Researcher: The target is SLAM family member 8 isoform X3, from Mustelidae: MALWFLWSLLLWEAFLLTAASSAQVHGQVGGSVLLVAERPSGFQVREAIWRSLWPSEELLATFFRGTPETLYRSRFLGRAQLHSNLSLELQPLESGDSGNFSVLLVDTGGRSRTQVLQLKVYDVVPRPVVQVFIAVPGETQPPKTCQVFLSCWAPNISDITYSWRREGTIDFGMEPSDLFTDGQVLRASLGPGDKSTTYSCIVSNPVSWDLATVTPWESCNHEPQEIPPTKMCCWWWCPSPCS

The starting minibinder is: LPDDFDEEDDEELLVAAFLALLREVRKGGGMRSFTTPSGFRIVLVTTDTTPPPSNSSGRSERRRRDRRRRRRR

Structure prediction before any mutation:
Amino acid sequence: MALWFLWSLLLWEAFLLTAASSAQVHGQVGGSVLLVAERPSGFQVREAIWRSLWPSEELLATFFRGTPETLYRSRFLGRAQLHSNLSLELQPLESGDSGNFSVLLVDTGGRSRTQVLQLKVYDVVPRPVVQVFIAVPGETQPPKTCQVFLSCWAPNISDITYSWRREGTIDFGMEPSDLFTDGQVLRASLGPGDKSTTYSCIVSNPVSWDLATVTPWESCNHEPQEIPPTKMCCWWWCPSPCS
Amino acid sequence: LPDDFDEEDDEELLVAAFLALLREVRKGGGMRSFTTPSGFRIVLVTTDTTPPPSNSSGRSERRRRDRRRRRRR
Repeated sequence: MALWFLWSLLLWEAFLLTAASSAQVHGQVGGSVLLVAERPSGFQVREAIWRSLWPSEELLATFFRGTPETLYRSRFLGRAQLHSNLSLELQPLESGDSGNFSVLLVDTGGRSRTQVLQLKVYDVVPRPVVQVFIAVPGETQPPKTCQVFLSCWAPNISDITYSWRREGTIDFGMEPSDLFTDGQVLRASLGPGDKSTTYSCIVSNPVSWDLATVTPWESCNHEPQEIPPTKMCCWWWCPSPCS
Repeated sequence: LPDDFDEEDDEELLVAAFLALLREVRKGGGMRSFTTPSGFRIVLVTTDTTPPPSNSSGRSERRRRDRRRRRRR
């Protein structure tokens, strides 16, 4: 008799039920999501109750005496639909819809089952902005290589991941010493063999991704050309554009 | 001599100077360059990614004639 074996099976079953009961569901702002009510085999549902648990407890939908109802006072009023399989659809999603949800199912035999689902709602990532900065040595030495910093920025959005890809070569992504600011910045040293090398910044979250690409050698081989007429237009020496 | 042990400090100063410049650039001020104490000048290059439609100043027209999603609604 292997009591530790039975205990391990119980822990495995609890882990599986917890994972299924508390699975994360990802949604996109303006989209829809289906919160699936999982039912064991032979579970003939007599009653169902959907609730928000967090950030606040709210009744969302019921199935009772064969009648679905979703007209409960909550922040989801008018945006919730109960499907025939008793899954709950939320549409359209708003950024404040993230939270924990529960469904209680009661079968015709009086058995009950509760599931908890965690919903996370994300915005679609915007196309990032990439800017190229060069480090120019002082007049005391000629440049041997072009030192660049690549900045990637996706303003007004959180919970995104930044990464870089170098085109046309084996891209090892991020060498830790060359990445800064949680991957928003990449330092590179460019030589003449990098004329056509491109770098792409990729921004992502669980529901979307976008990218922007630059060819930084063009900046290294490019003399500063914003000086001539702009300087003469406004002031004897100004970085601001006058025309 | 002192030059040998300062080399790694210069790299750290360059990175720190860049990060300070980046912070000012992201605030939307007019700052576009910064000179480090070691004499390096860090310069923001104006051209980056997607210029406006072709009647805009100086952009590479090849990448932009592909029509943007002007109707992105």

All structures and binding effects here are computed, so experiments might show something different.

Should I prioritize V25A with D48F when choosing binders to make?

Modeller: No, predicted binding falls sharply. The binder's helical V25 rests on the target's F133, while D48, on a binder strand, has no stable partner. Alanine may leave F133 less covered, but the variant has no reliable pose to explain the loss.

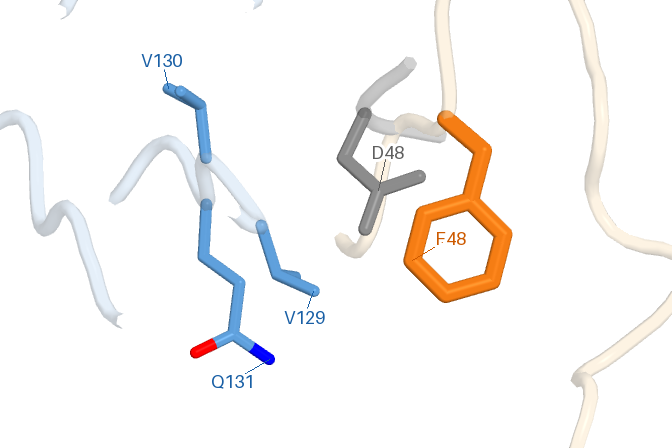
D48F near target V129, V130 and Q131, overlaid on the earlier pose, with the old side chain gray, the new one orange and target residues blue. These views use one predicted model apiece and draw its polar contacts as dashes; some don't hold up in repeat predictions, and the text doesn't count them.

Researcher: Does R26H with V45I weaken or strengthen binding?

Modeller: It greatly weakens predicted binding. The binder's helical R26 hydrogen-bonds to target S151, Q184 and the C152 backbone, and lies against W153. Histidine only grazes that area, probably lacking arginine's reach. On the strand, I45 keeps valine's backbone bond to target V132 and packing against I134 and S219.

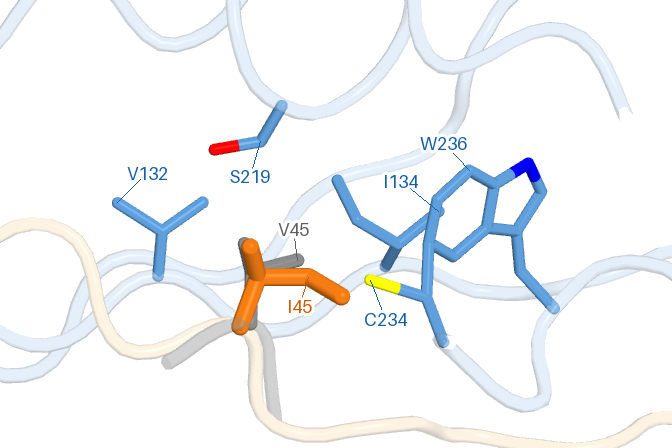
V45I beside target V132, I134 and S219.

Researcher: Is R26M with V45N tolerated without loss of affinity?

Modeller: No, predicted affinity drops steeply, and no dependable pose emerges. Methionine cannot donate arginine's hydrogen bonds, and asparagine puts a polar group where valine meets the target's I134. Either could be responsible.

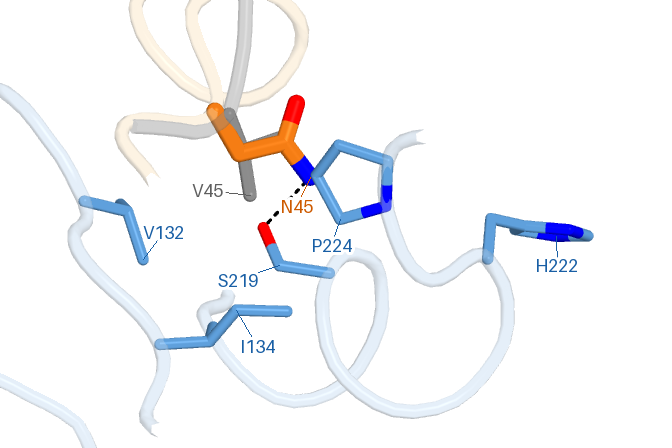
V45N near target V132, I134 and S219.

Researcher: Quick check on F18Y with R26N: gain, loss, or wash?

Modeller: A large predicted loss, with the binder's placement uncertain. Its helical F18 sits against target F133, F149 and V185, a greasy patch that may not suit a hydroxyl. Asparagine is also much shorter than R26, so the blame stays unresolved.

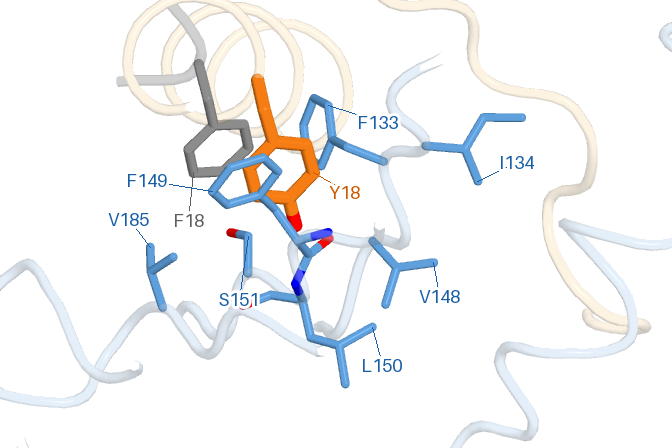
F18Y near target F133, F149 and V185, overlaid on the earlier pose.

Researcher: Should I worry about V43N with L44A?

Modeller: Yes, binding is predicted to worsen. On the binder's strand, N43 retains the backbone bond to target I134, while A44 still touches F133 but loses leucine's contact with Q131. Thinner packing and asparagine's weaker preference for strands could both contribute.

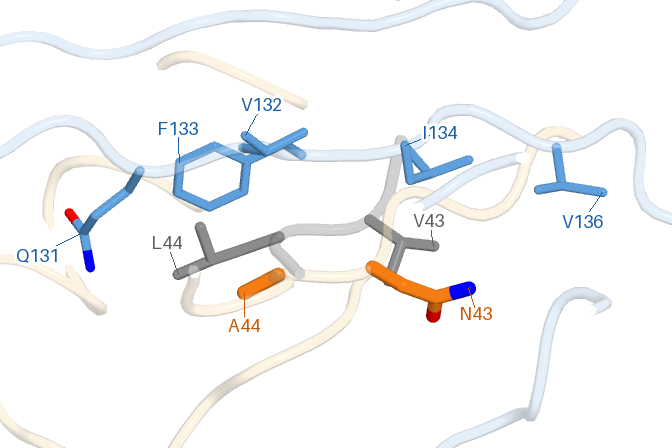
V43N and L44A beside target Q131, F133 and I134.

Researcher: Is F18Y with F40A worth prioritizing?

Modeller: No, predicted binding falls a long way. Y18 keeps phenylalanine's partners, but the binder's strand residue 40 loses its packing on target P137 and merely brushes V136. The pose moves, and the backbone bond from binder G39 to target G138 disappears. The missing ring or a buried hydroxyl could be costly.

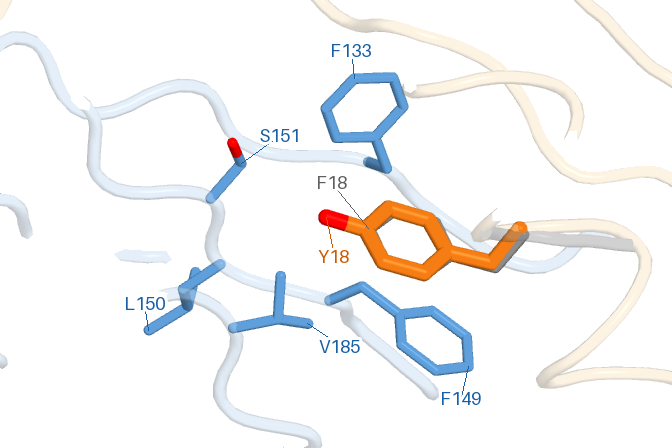
F18Y against target F133, F149 and V185.

Researcher: Does E11D with R26P strengthen binding or weaken it?

Modeller: It weakens it severely in the prediction, leaving no trustworthy pose. The binder's helical E11 forms a salt bridge with target R187, which the shorter aspartate may struggle to reach. Proline removes R26's hydrogen-bonding side chain and tends to disrupt helices.

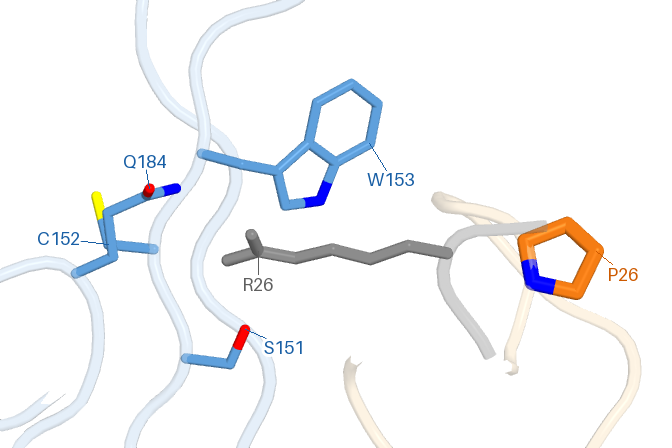
R26P near target S151, C152, W153 and Q184.

Researcher: Can the binder tolerate I42E with R68G?

Modeller: No, much of the predicted affinity is lost, and the pose is unresolved. I42, on the binder's strand, lies against target F133, an unfavorable place for a charge. Replacing R68 in the second helix removes a positive charge near target R127, but any benefit is hidden.

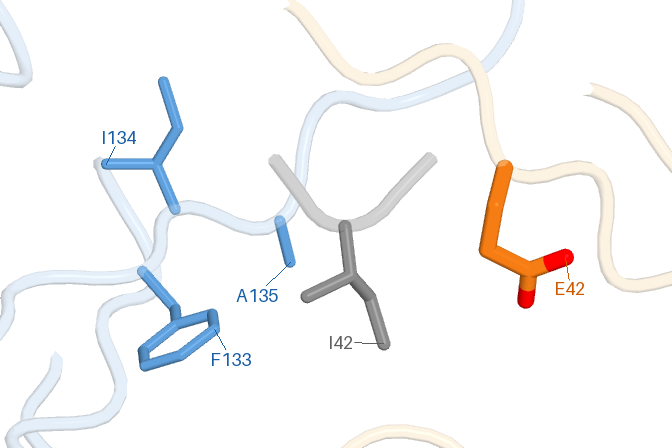
I42E near target F133, I134 and A135, overlaid on the earlier pose.

Researcher: And R59P: gain, loss, or wash?

Modeller: A predicted wash, so the starting sequence remains the best design so far. Neither residue at this position in the binder's second helix contacts the target consistently. The pose shifts and binder G39 loses its bond to target G138, suggesting that bond is dispensable.

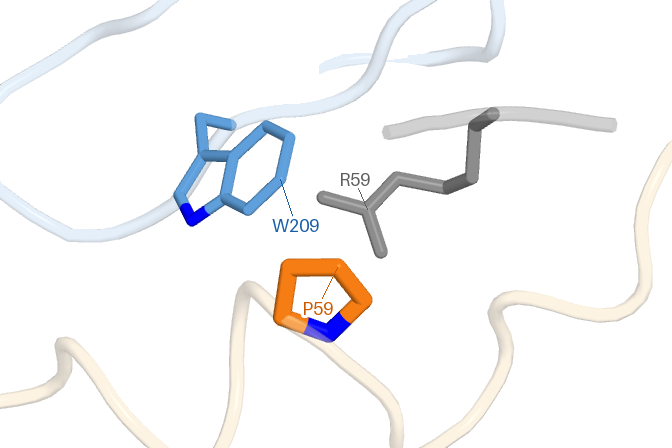
R59P with target W209, showing the old binder overlaid on the new pose.

Researcher: Is L19Y with I42W any cause for concern?

Modeller: Yes, binding is predicted to be far worse. The binder's helical L19 only skims target T181, and tyrosine makes similarly light contact. W42 extends beyond target F133 to I134, A135, V148 and F149, but the pose moves and binder V25 leaves F133. The bulky ring may be prying the helix away.

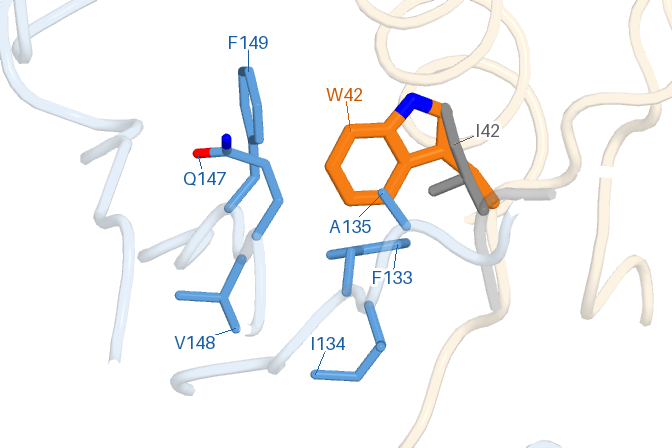
I42W among target F133, A135, V148 and F149.

Researcher: Should I prioritize D48V with R63Q?

Modeller: Yes, predicted binding rises, and this becomes the best design so far. Unlike aspartate, binder V48 forms a backbone bond with target V130 and packs against V214. Binder T46 gains hydrogen bonds to the target's V132 backbone and S219, and T47 gains one to Q131. Valine favors strands and plausibly extends the pairing. Position 63, in the second helix, has no lasting contact either way, though its effect isn't tested separately.

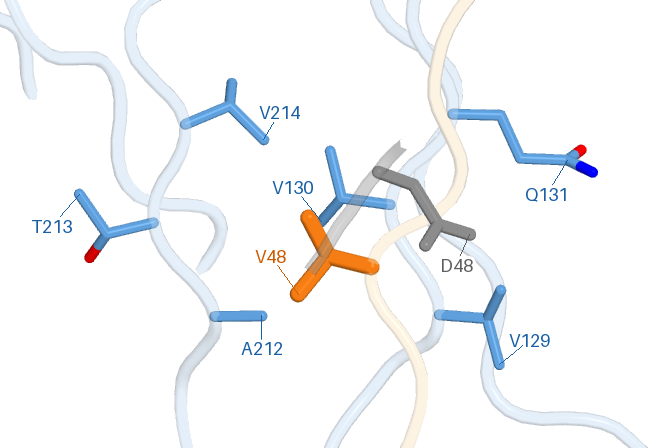
D48V beside target V130, Q131 and V214.

Researcher: On that new design, does F40Y with V45I weaken or strengthen binding?

Modeller: Neither; predicted binding is steady, so the edits aren't kept. Binder F40 now only brushes target V136, whereas tyrosine lies against A135, V136 and P137. I45 adds contact with target E223. The extra contacts bring no evident gain.

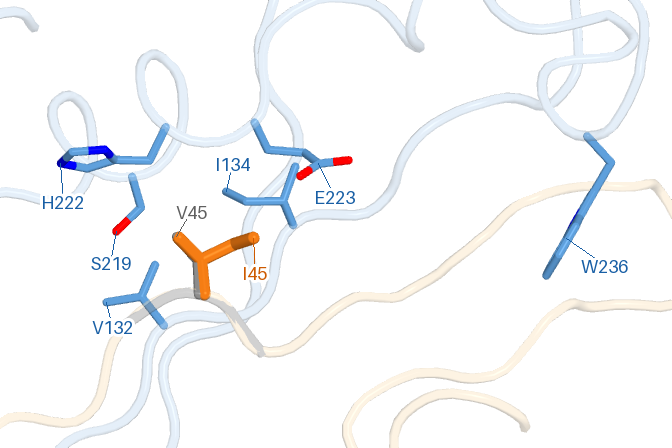
V45I beside target I134, S219 and E223.

Researcher: Is I42V with V45I tolerated?

Modeller: Yes, with predicted affinity about unchanged, and the best design so far stands. Binder V42 still meets target F133, and I45 keeps valine's partners. Both positions seem to accept either branched hydrophobic residue, which points toward R26H in the earlier R26H and V45I loss.

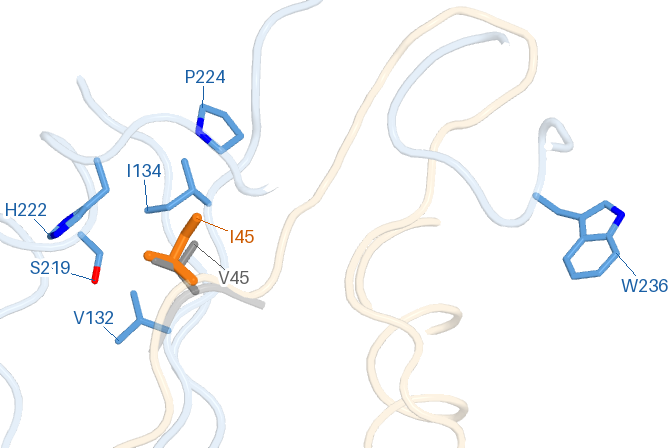
V45I beside target V132, I134 and S219.

Researcher: V45I with T46H: gain, loss, or wash?

Modeller: A wash in the prediction, so neither carries forward. Binder I45 picks up target H222. H46 loses threonine's hydrogen bond to target S219 but keeps the backbone bond and packing with V132, suggesting the strand pairing matters more.

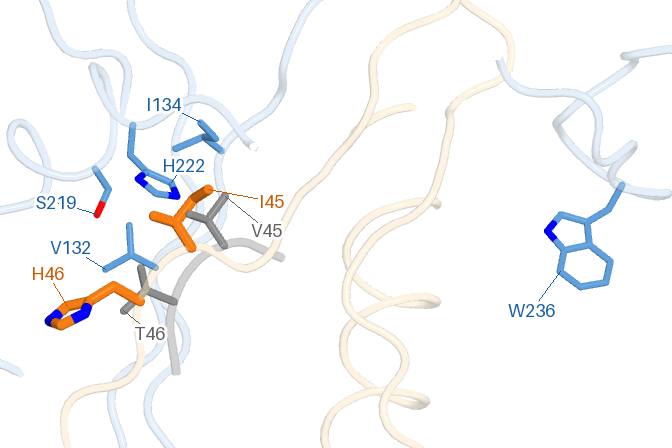
V45I and T46H near target V132, S219 and H222.

Researcher: Should I be worried about F40W?

Modeller: No, it is predicted to enhance binding and becomes the best design so far. Where binder F40 grazes target V136, tryptophan packs against A135, V136, P137 and Q147. This lone edit earns the credit. Its larger ring probably covers the patch more fully than tyrosine, which doesn't pack against Q147.

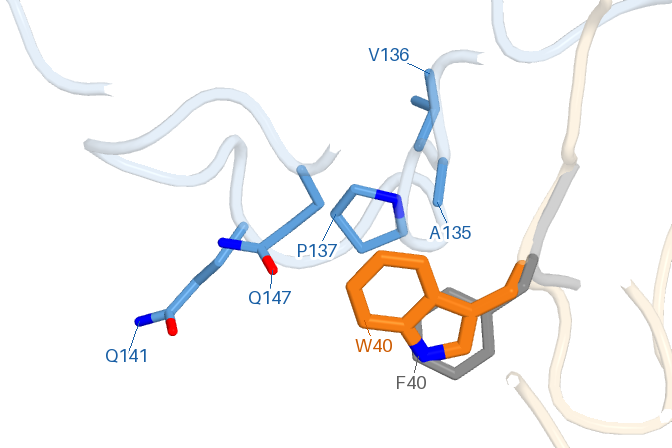
F40W against target A135, V136, P137 and Q147.

Researcher: Should I prioritize adding T50E with D66R?

Modeller: There's no particular reason to; predicted binding is essentially unchanged. In the binder's loop, E50 only skims target R127, as threonine does, and forms no salt bridge. Position 66, in the second helix, has no stable partner before or after. Binder P51 settles against R127 without apparent benefit.

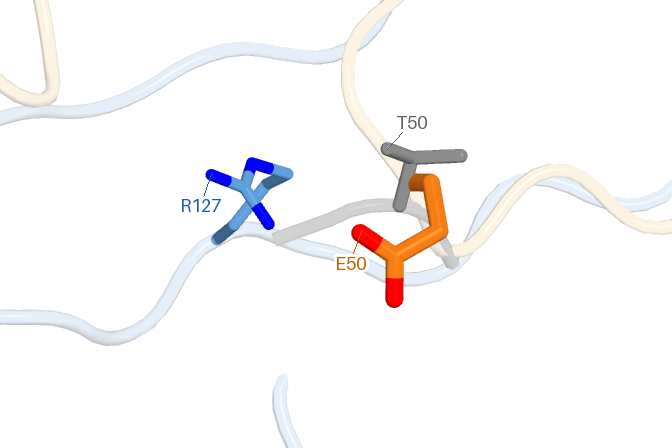
T50E near target R127.

Researcher: Which design is best overall, and what does this target want?

Modeller: The best carries F40W, D48V and R63Q, and is predicted to bind far better than the start, with a confidently modelled interface.

Its sequence is: LPDDFDEEDDEELLVAAFLALLREVRKGGGMRSFTTPSGWRIVLVTTVTTPPPSNSSGRSERQRRDRRRRRRR

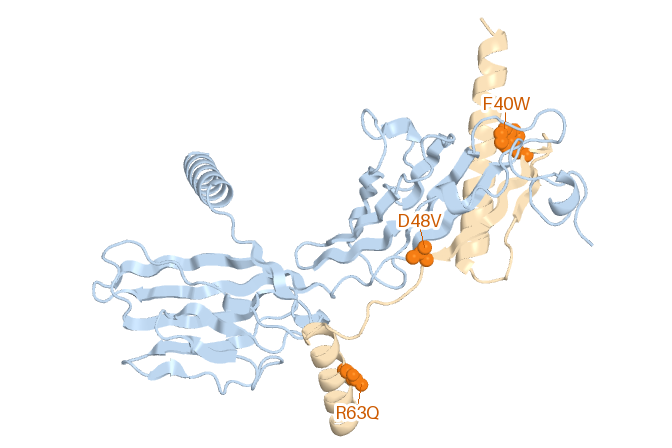
The final complex, with the target pale blue, the binder pale orange and side chains that differ from the start as orange spheres.

Modeller: The predictions favor a helix and a strand sharing a hydrophobic surface around target F133 and F149. On the binder's helix, L14, V15, F18, L21, L22 and V25 cover that surface, flanked by E11 pairing with target R187 and R26 reaching target S151, C152 and Q184. Every variant replacing R26 fares much worse, though each has a second edit.

The binder's strand pairs backbone to backbone with target V130, V132, I134 and V136. The favored side chains are tryptophan at binder position 40, valine or isoleucine at 42 and 45, and valine at 48, with V43 and L44 retained.

With the caution that these come from paired edits, the predictions argue against charge or great bulk at 42, asparagine in the strand, tyrosine at 18, and alanine at 25, 40 or 44. The edits tried in the following loop and second helix show no clear benefit of their own.